User: The target is FliS, a flagellar secretion chaperone from Alphaproteobacteria, possibly just one domain of it. Where does this minibinder sit on it?

Target: MNNDFNINLYKKSQQSSNSVKTPHEIVRFLMENLLKSMKNIHNCINLVDESLEEAEVQKKMSKKELAAFKSKNASKALTIIYSLQVSLDFDKTPEISRNLFQLYEFCRIQIINSLLKKTKTGLIKAIEALKEILEGWLNISPGKTQSV

Starting binder: MSINELVEKYLDKNVEEDAELLKEIVKEEFDDDDDDDDDDDEDVETFKKEYAAWKNNPELRKFFGDLYEEEGDSLEGELFGKLVDDVIDEYLKQ

Folding the sequences together gives this model.
Amino acid sequence: MNNDFNINLYKKSQQSSNSVKTPHEIVRFLMENLLKSMKNIHNCINLVDESLEEAEVQKKMSKKELAAFKSKNASKALTIIYSLQVSLDFDKTPEISRNLFQLYEFCRIQIINSLLKKTKTGLIKAIEALKEILEGWLNISPGKTQSV
Amino acid sequence: MSINELVEKYLDKNVEEDAELLKEIVKEEFDDDDDDDDDDDEDVETFKKEYAAWKNNPELRKFFGDLYEEEGDSLEGELFGKLVDDVIDEYLKQ
Repeated sequence: MNNDFNINLYKKSQQSSNSVKTPHEIVRFLMENLLKSMKNIHNCINLVDESLEEAEVQKKMSKKELAAFKSKNASKALTIIYSLQVSLDFDKTPEISRNLFQLYEFCRIQIINSLLKKTKTGLIKAIEALKEILEGWLNISPGKTQSV
Repeated sequence: MSINELVEKYLDKNVEEDAELLKEIVKEEFDDDDDDDDDDDEDVETFKKEYAAWKNNPELRKFFGDLYEEEGDSLEGELFGKLVDDVIDEYLKQ
């Protein structure tokens, strides 16, 4: 995933009727990639905190490389968060927009807190919350409720 | 000013602050030397370009808004009852 990918996913959905992705599918994909990036950040924090002695067999990255990997994944995660947040319509659907915004903002804050080394438990909670949201998202079938 | 416009101003600020933070984290790992300033800005430019592309494309709000309008009751009931309460409690403790 790269930063051009988010808008390109939408653009591809508009260019091809046979491979058009629905808004539901695009949000699902973005949430999955957000979750993956947050897990990658968390795993880098664990490797540093728990000492490399327990991961000596897996010493494939220096501290400098781990910091760069963490920063890259934070960049990807934050880009997804901004895209999802700015695409909300608080004027048209204020309640769901506020709830989704708060979820994404919680994720953003906990990513930032983990980068500043303030706490790692908040990022774990954000990952768990997003994972539960995504499971619920997958259970919702677009068109399950009749259109009004 | 609409709530959408207020949120966009808030996000504009977050994008700038978070981009600056990421630059400082990378800079800390490279001894605070300025020899890589050009390369350091590539991720920041990507942030700003993607955010601007989404913000300046009002059709995205309609594209996703149709889902939220059609499925909003299902989303509220299935996703955010207990989960939102748990997330909000954790957020306020930070």

Model: It wraps around a mostly helical surface. Binder helix 1 runs past the target's Y82, F101 and R108, and helix 2 past I7 and S83. Helix 3 meets the target's Y10 and P23, and helix 4 its I96 and I133. Every structure and outcome here is computed, and none is confirmed by experiment.

User: What do I25→V and E50→F do to the binder?

Model: Predicted binding is weaker. The shorter V25 only grazes the target's L115. E50 hydrogen-bonds to the backbone of target I7, which phenylalanine's ring cannot do, and F50 lies against target Y10, L30 and S83 instead. Either substitution could be responsible.

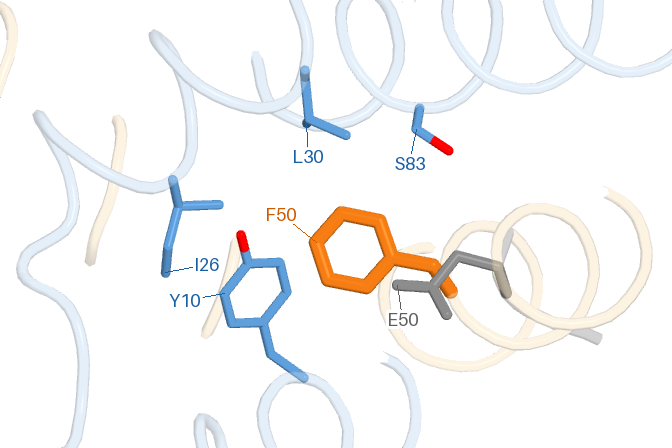
E50→F near target Y10, L30 and S83, with the old side chain gray, the new one orange and target residues blue. In every panel, a dashed line is a polar contact in that particular model; some don't hold up in repeat predictions, and the text doesn't count them.

User: How about K55→Y with E90→W?

Model: The pair is predicted to be very harmful. Y55 touches target V86 just as lysine does, and position 90 has no lasting contact either way. Binder E50 loses its backbone hydrogen bond to target I7, but the contacts hardly explain so large a drop.

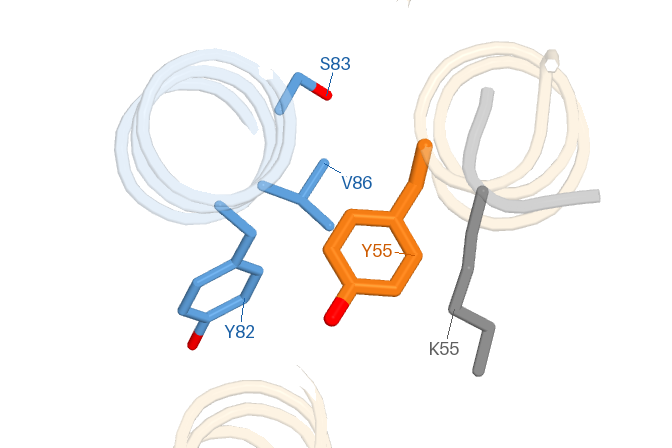
K55→Y beside target Y82, S83 and V86.

User: And L60→I with L92→I?

Model: Predicted binding is improved, and this mutant becomes the baseline. I60 stays against target Y10 while letting go of I7. I92 reaches target F106, where leucine has no lasting contact. Isoleucine branches closer to the backbone and may fit these nonpolar spots better, though neither substitution is isolated.

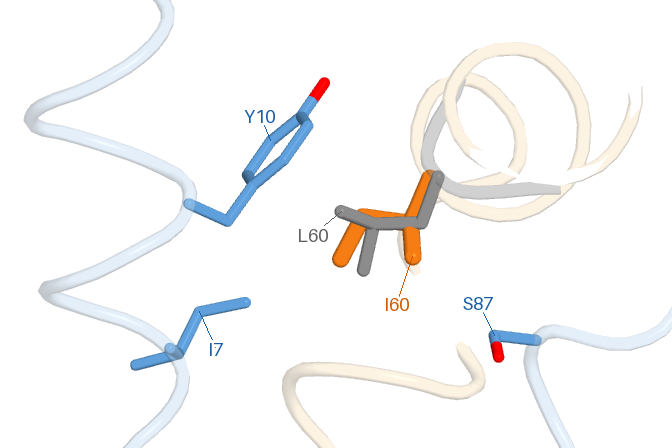
L60→I with target I7, Y10 and S87.

User: What happens with K62→E and I88→V?

Model: Predicted binding is unchanged, so the baseline stays. E62 merely brushes target K92, and the smaller V88 keeps target N99 but loses Q102. That last contact seems dispensable.

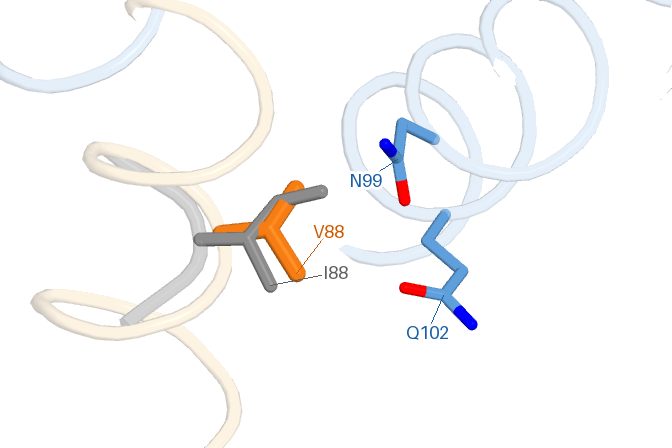
I88→V next to target N99 and Q102.

User: What about D18→I, D36→Y and R61→S?

Model: Predicted binding is far weaker, and the binder cannot be placed reliably. In the baseline, D18 forms a salt bridge with target R108 and a hydrogen bond with Y82. D36 pairs with target K64, and R61 hydrogen-bonds to the backbone of target V86 and L88. Removing these polar anchors together plausibly explains the drop, though the new contacts are unknown.

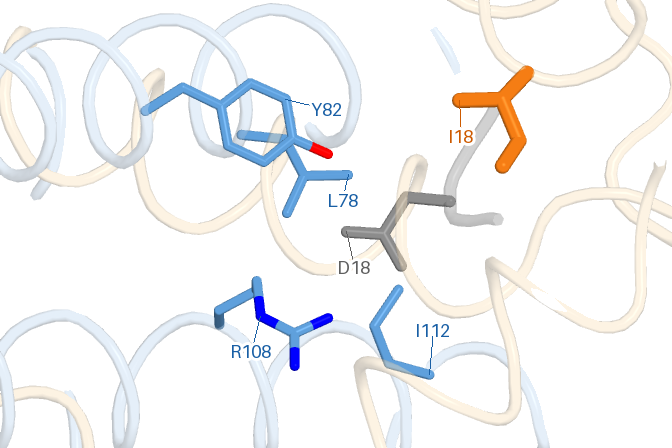
D18→I, overlaid on the baseline pose, among target L78, Y82, R108 and I112.

User: How does D36→N with E71→D fare?

Model: It is predicted to be harmless, with no gain. N36 gives up the salt bridge to target K64, and the shorter D71 only skims target I140 and W137. The bridge looks expendable, which points toward position 18 or 61 in the previous mutant, unless tyrosine itself is a problem at 36.

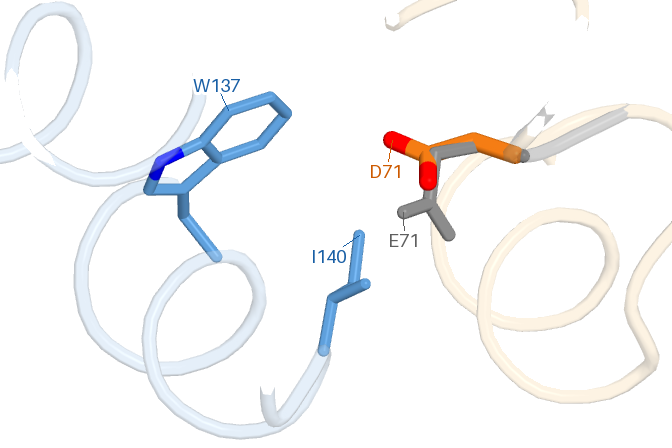
E71→D near target W137 and I140.

User: Suppose the substitutions are L11→F, D31→L and I60→W.

Model: Predicted binding is reduced. F11 keeps leucine's target partners, Q85, V86 and F101, and loop position 31 stays out of contact. W60 leaves target Y10 for N6 and I26, while binder V7 loses target F101. The larger rings may disturb the fit, but their effects cannot be separated.

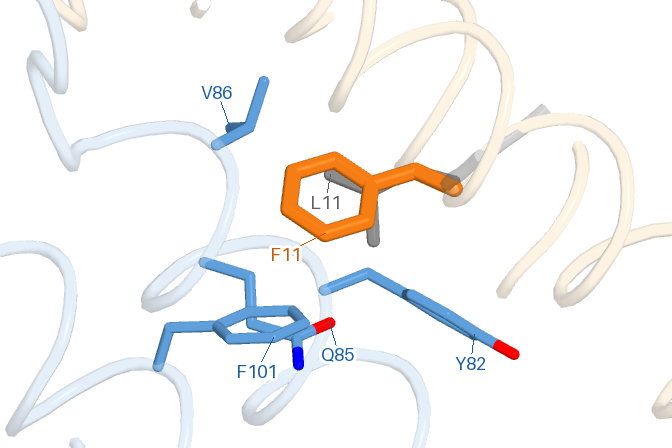
L11→F among target Y82, Q85, V86 and F101.

User: What comes of N14→T and I92→L?

Model: They leave predicted binding about the same. T14 still rests against target R108, and L92 touches target F106 and Q102. Since returning to leucine shows no cost here, the earlier gain may owe more to I60.

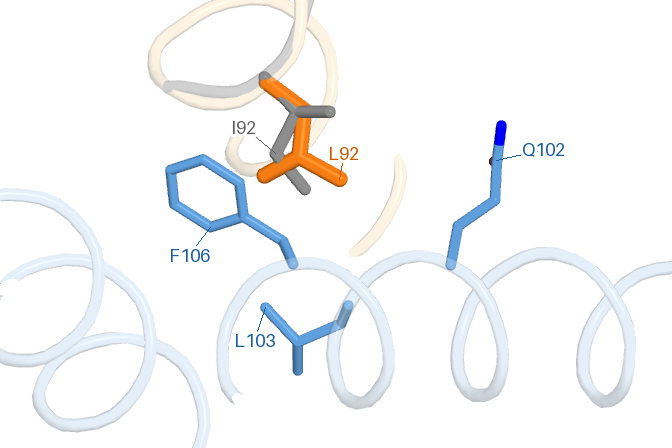
I92→L beside target Q102, L103 and F106.

User: And F63→N with F80→L?

Model: This mutant is predicted to be harmful. N63 hydrogen-bonds to target Y10 but abandons P23 and I26. In helix 4, F80 spans the target's I96, I133, G136, W137 and I140, whereas leucine reaches only I96 and I133. Both substitutions shrink nonpolar contact, a likely cause.

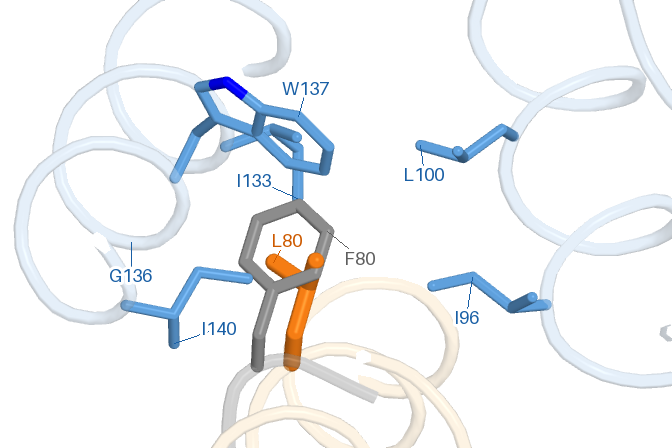
F80→L facing target I96, I133, G136, W137 and I140.

User: What do E59→R and I92→V do?

Model: Predicted binding is essentially unchanged. Loop position 59 only brushes target Y10 with either charge, and V92 still meets target F106. A smaller aliphatic side chain apparently suffices there.

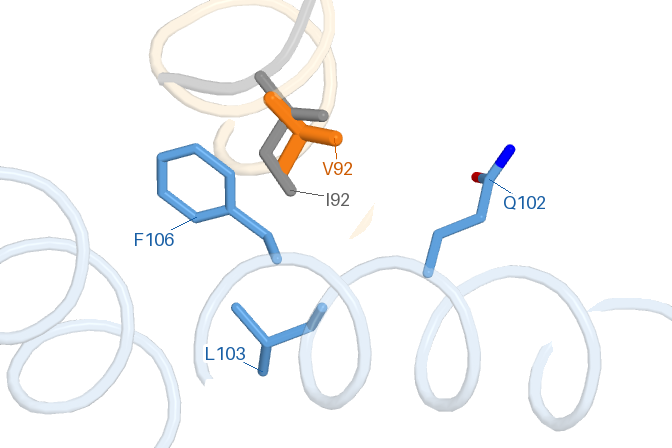
I92→V with target Q102, L103 and F106.

User: How about N14→W, I60→F and E76→I?

Model: Together they make predicted binding weaker. W14 spreads from target R108 onto Y82, F101 and E105, while the binder's own Y10 loses F101 and its hydrogen bond to E105. Tryptophan may be displacing a useful neighbor. F60 adds target I7, and I76 trades target I140 for E95 and I96, so the cause remains uncertain.

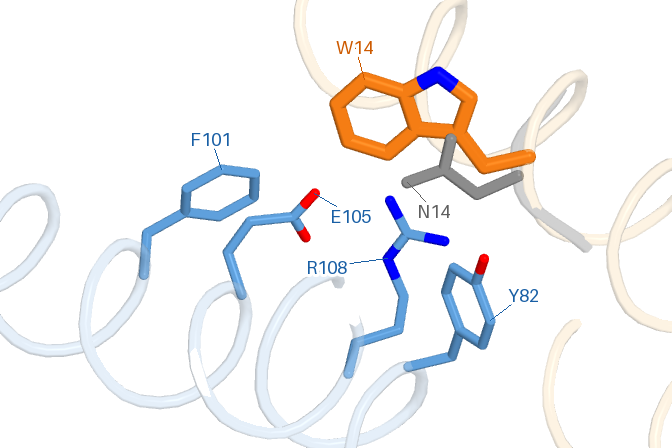
N14→W among target Y82, F101, E105 and R108.

User: What about E59→Q with F80→N?

Model: Predicted binding is reduced. Q59 grazes target Y10 as glutamate does, but the small, polar N80 loses the whole hydrophobic patch around target I133 and W137. Because position 59 tolerates even a charge reversal, losing F80 is the likelier cause.

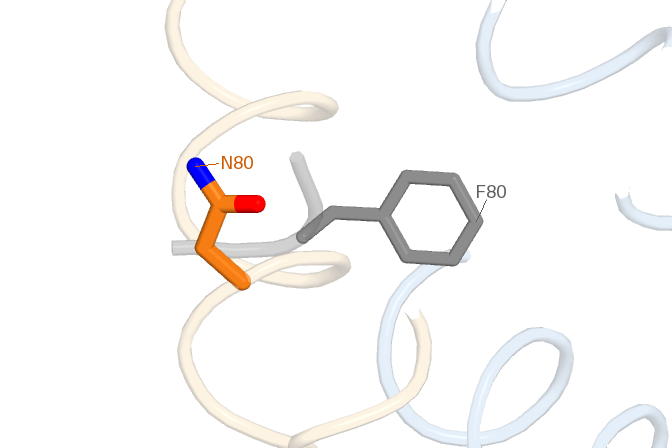
F80→N, with no target residue near enough to be drawn.

User: And F30→N with F63→L?

Model: These are predicted to be harmless, and the baseline is kept. In the loop, N30 loses target A67 and hardly reaches K64. L63 gives up target I26 but holds Y10 and P23, suggesting that a nonpolar side chain serves here without being aromatic.

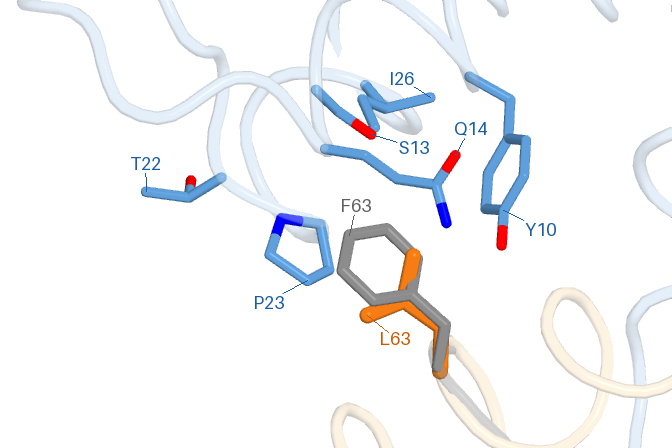
F63→L near target Y10, P23 and I26.

User: What happens with A53→L, K55→L and N57→Q?

Model: Predicted binding is much weaker. The binder shifts, with L53 losing target I7, L55 moving from target V86 to L30 and S83, and Q57 losing a faint contact with target Y10. Binder E50 also loses its hydrogen bond to target I7. Perhaps leucine overfills the space alanine occupies, though no substitution is isolated.

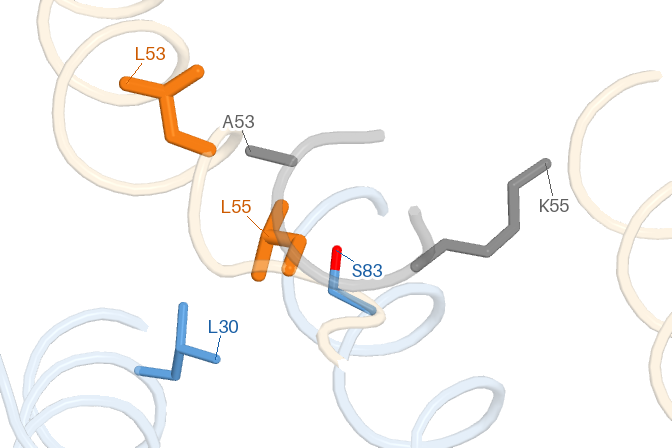
K55→L and A53→L with target L30 and S83.

User: How do Y68→F, E71→N and Y91→R fare?

Model: Predicted binding stays unchanged. F68 keeps target T93, L100 and W137, so tyrosine's hydroxyl seems unnecessary. N71 still touches target I140. R91 replaces a hydrogen bond to target E132 with salt bridges to E128 and E132, for no net gain, possibly because exposed charges already interact well with water.

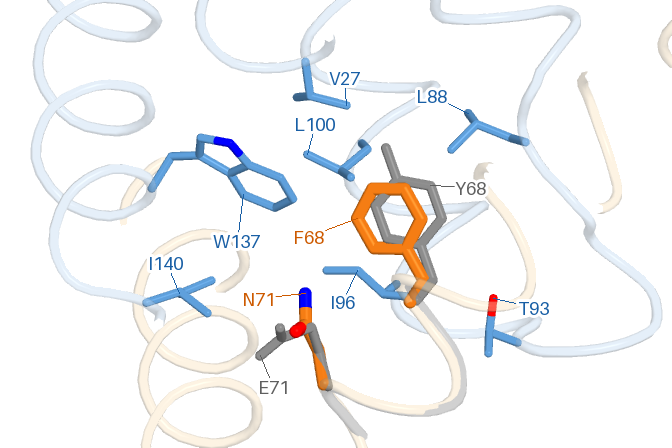
Y68→F and E71→N near target T93, I96, L100, W137 and I140.

User: What about F47→Q, N57→I and E71→N?

Model: Predicted binding is stronger, and this mutant becomes the baseline. In helix 2, F47 lies against the target's hydroxyl-bearing S75, T79 and Y82, and glutamine's amide now hydrogen-bonds to S75 and Y82. I57 turns a faint contact with target Y10 into a firm one. N71 keeps target I140 and also appears in the preceding neutral mutant, so positions 47 and 57 are the likelier contributors.

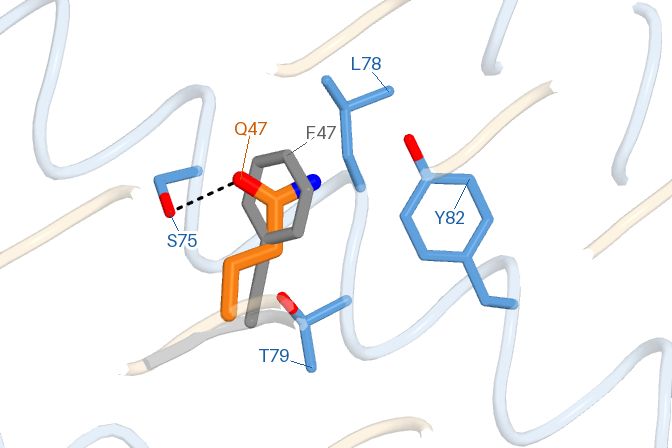
F47→Q beside target S75, L78, T79 and Y82.

User: And D18→E, D35→F and A53→I?

Model: This combination is predicted to be very harmful. The pose moves, and the longer E18 keeps the salt bridge to target R108 but loses the hydrogen bond to Y82. I53 leaves target I7 for S83, and F35 only skims target S71. Again, enlarging A53 accompanies a shift, though the extra length at 18 could matter too.

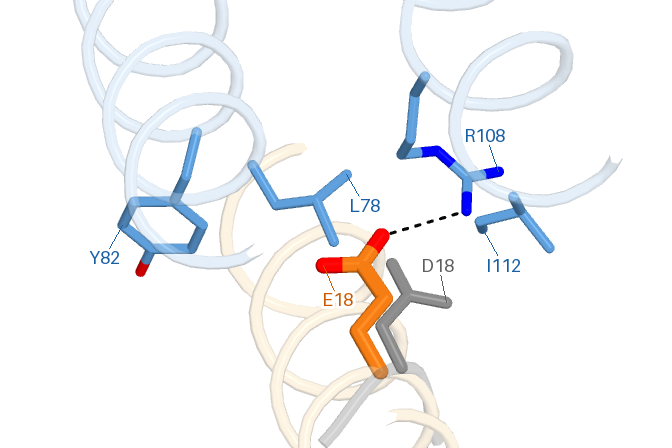
D18→E among target L78, Y82, R108 and I112.

User: What do F80→V and I92→S do?

Model: Predicted binding is weaker. V80 touches target I96, N99 and L100 but no longer reaches I133, G136, W137 or I140. The polar S92 loses target L103 and F106. Both losses probably loosen the hydrophobic hold of helix 4.

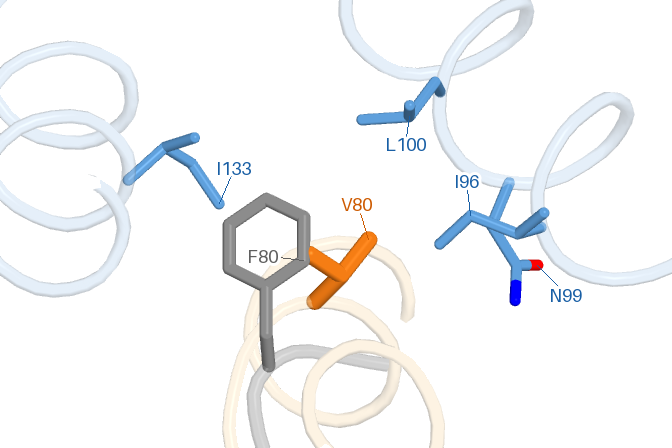
F80→V with target I96, N99, L100 and I133.

User: Which design is best overall?

Model: The one carrying F47→Q, N57→I, L60→I, E71→N and L92→I. Its predicted binding is much stronger than the starting binder's, and its interface is modelled with confidence.

Final binder: MSINELVEKYLDKNVEEDAELLKEIVKEEFDDDDDDDDDDDEDVETQKKEYAAWKNIPEIRKFFGDLYEENGDSLEGELFGKLVDDVIDEYIKQ

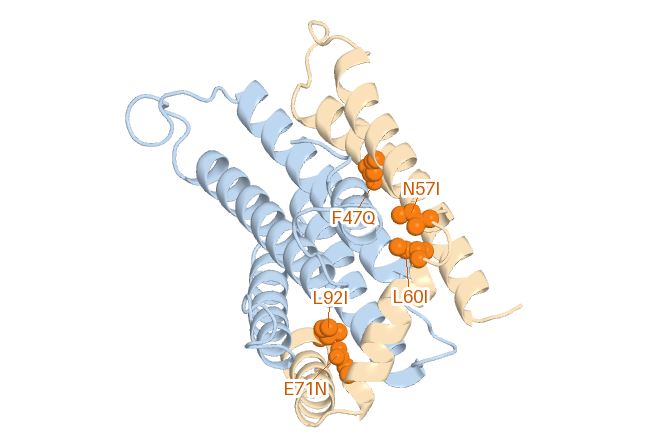
The final complex, with the target pale blue, the binder pale orange and side chains that differ from the start as orange spheres.

User: So what does this target want from a binder?

Model: The predictions favor nonpolar side chains of matching size alongside well-placed polar anchors, though each lesson is inferred from combined substitutions.

On helix 4, they favor phenylalanine at 80, spanning the target's I96, I133 and W137, and an aliphatic residue at 92 against target F106. Around target Y10, they favor isoleucine at 57 and 60, with phenylalanine or leucine at 63. Either tyrosine or phenylalanine at 68 covers target L100 and W137. Binder W54 and F64 also sit in the interface but are never varied.

The favored polar residues are D18, linking target Y82 and R108, and Q47, bonding to target S75 and Y82. E50 and R61, which reach the target backbone, also look worth keeping.

Mutants that shrink F80, enlarge A53, replace D18 or K55, or put aromatic rings at 60 all have weaker predicted binding, so those changes are best avoided. Changes of charge at binder positions 36, 59, 62 and 91 can be tolerated but bring no predicted gain.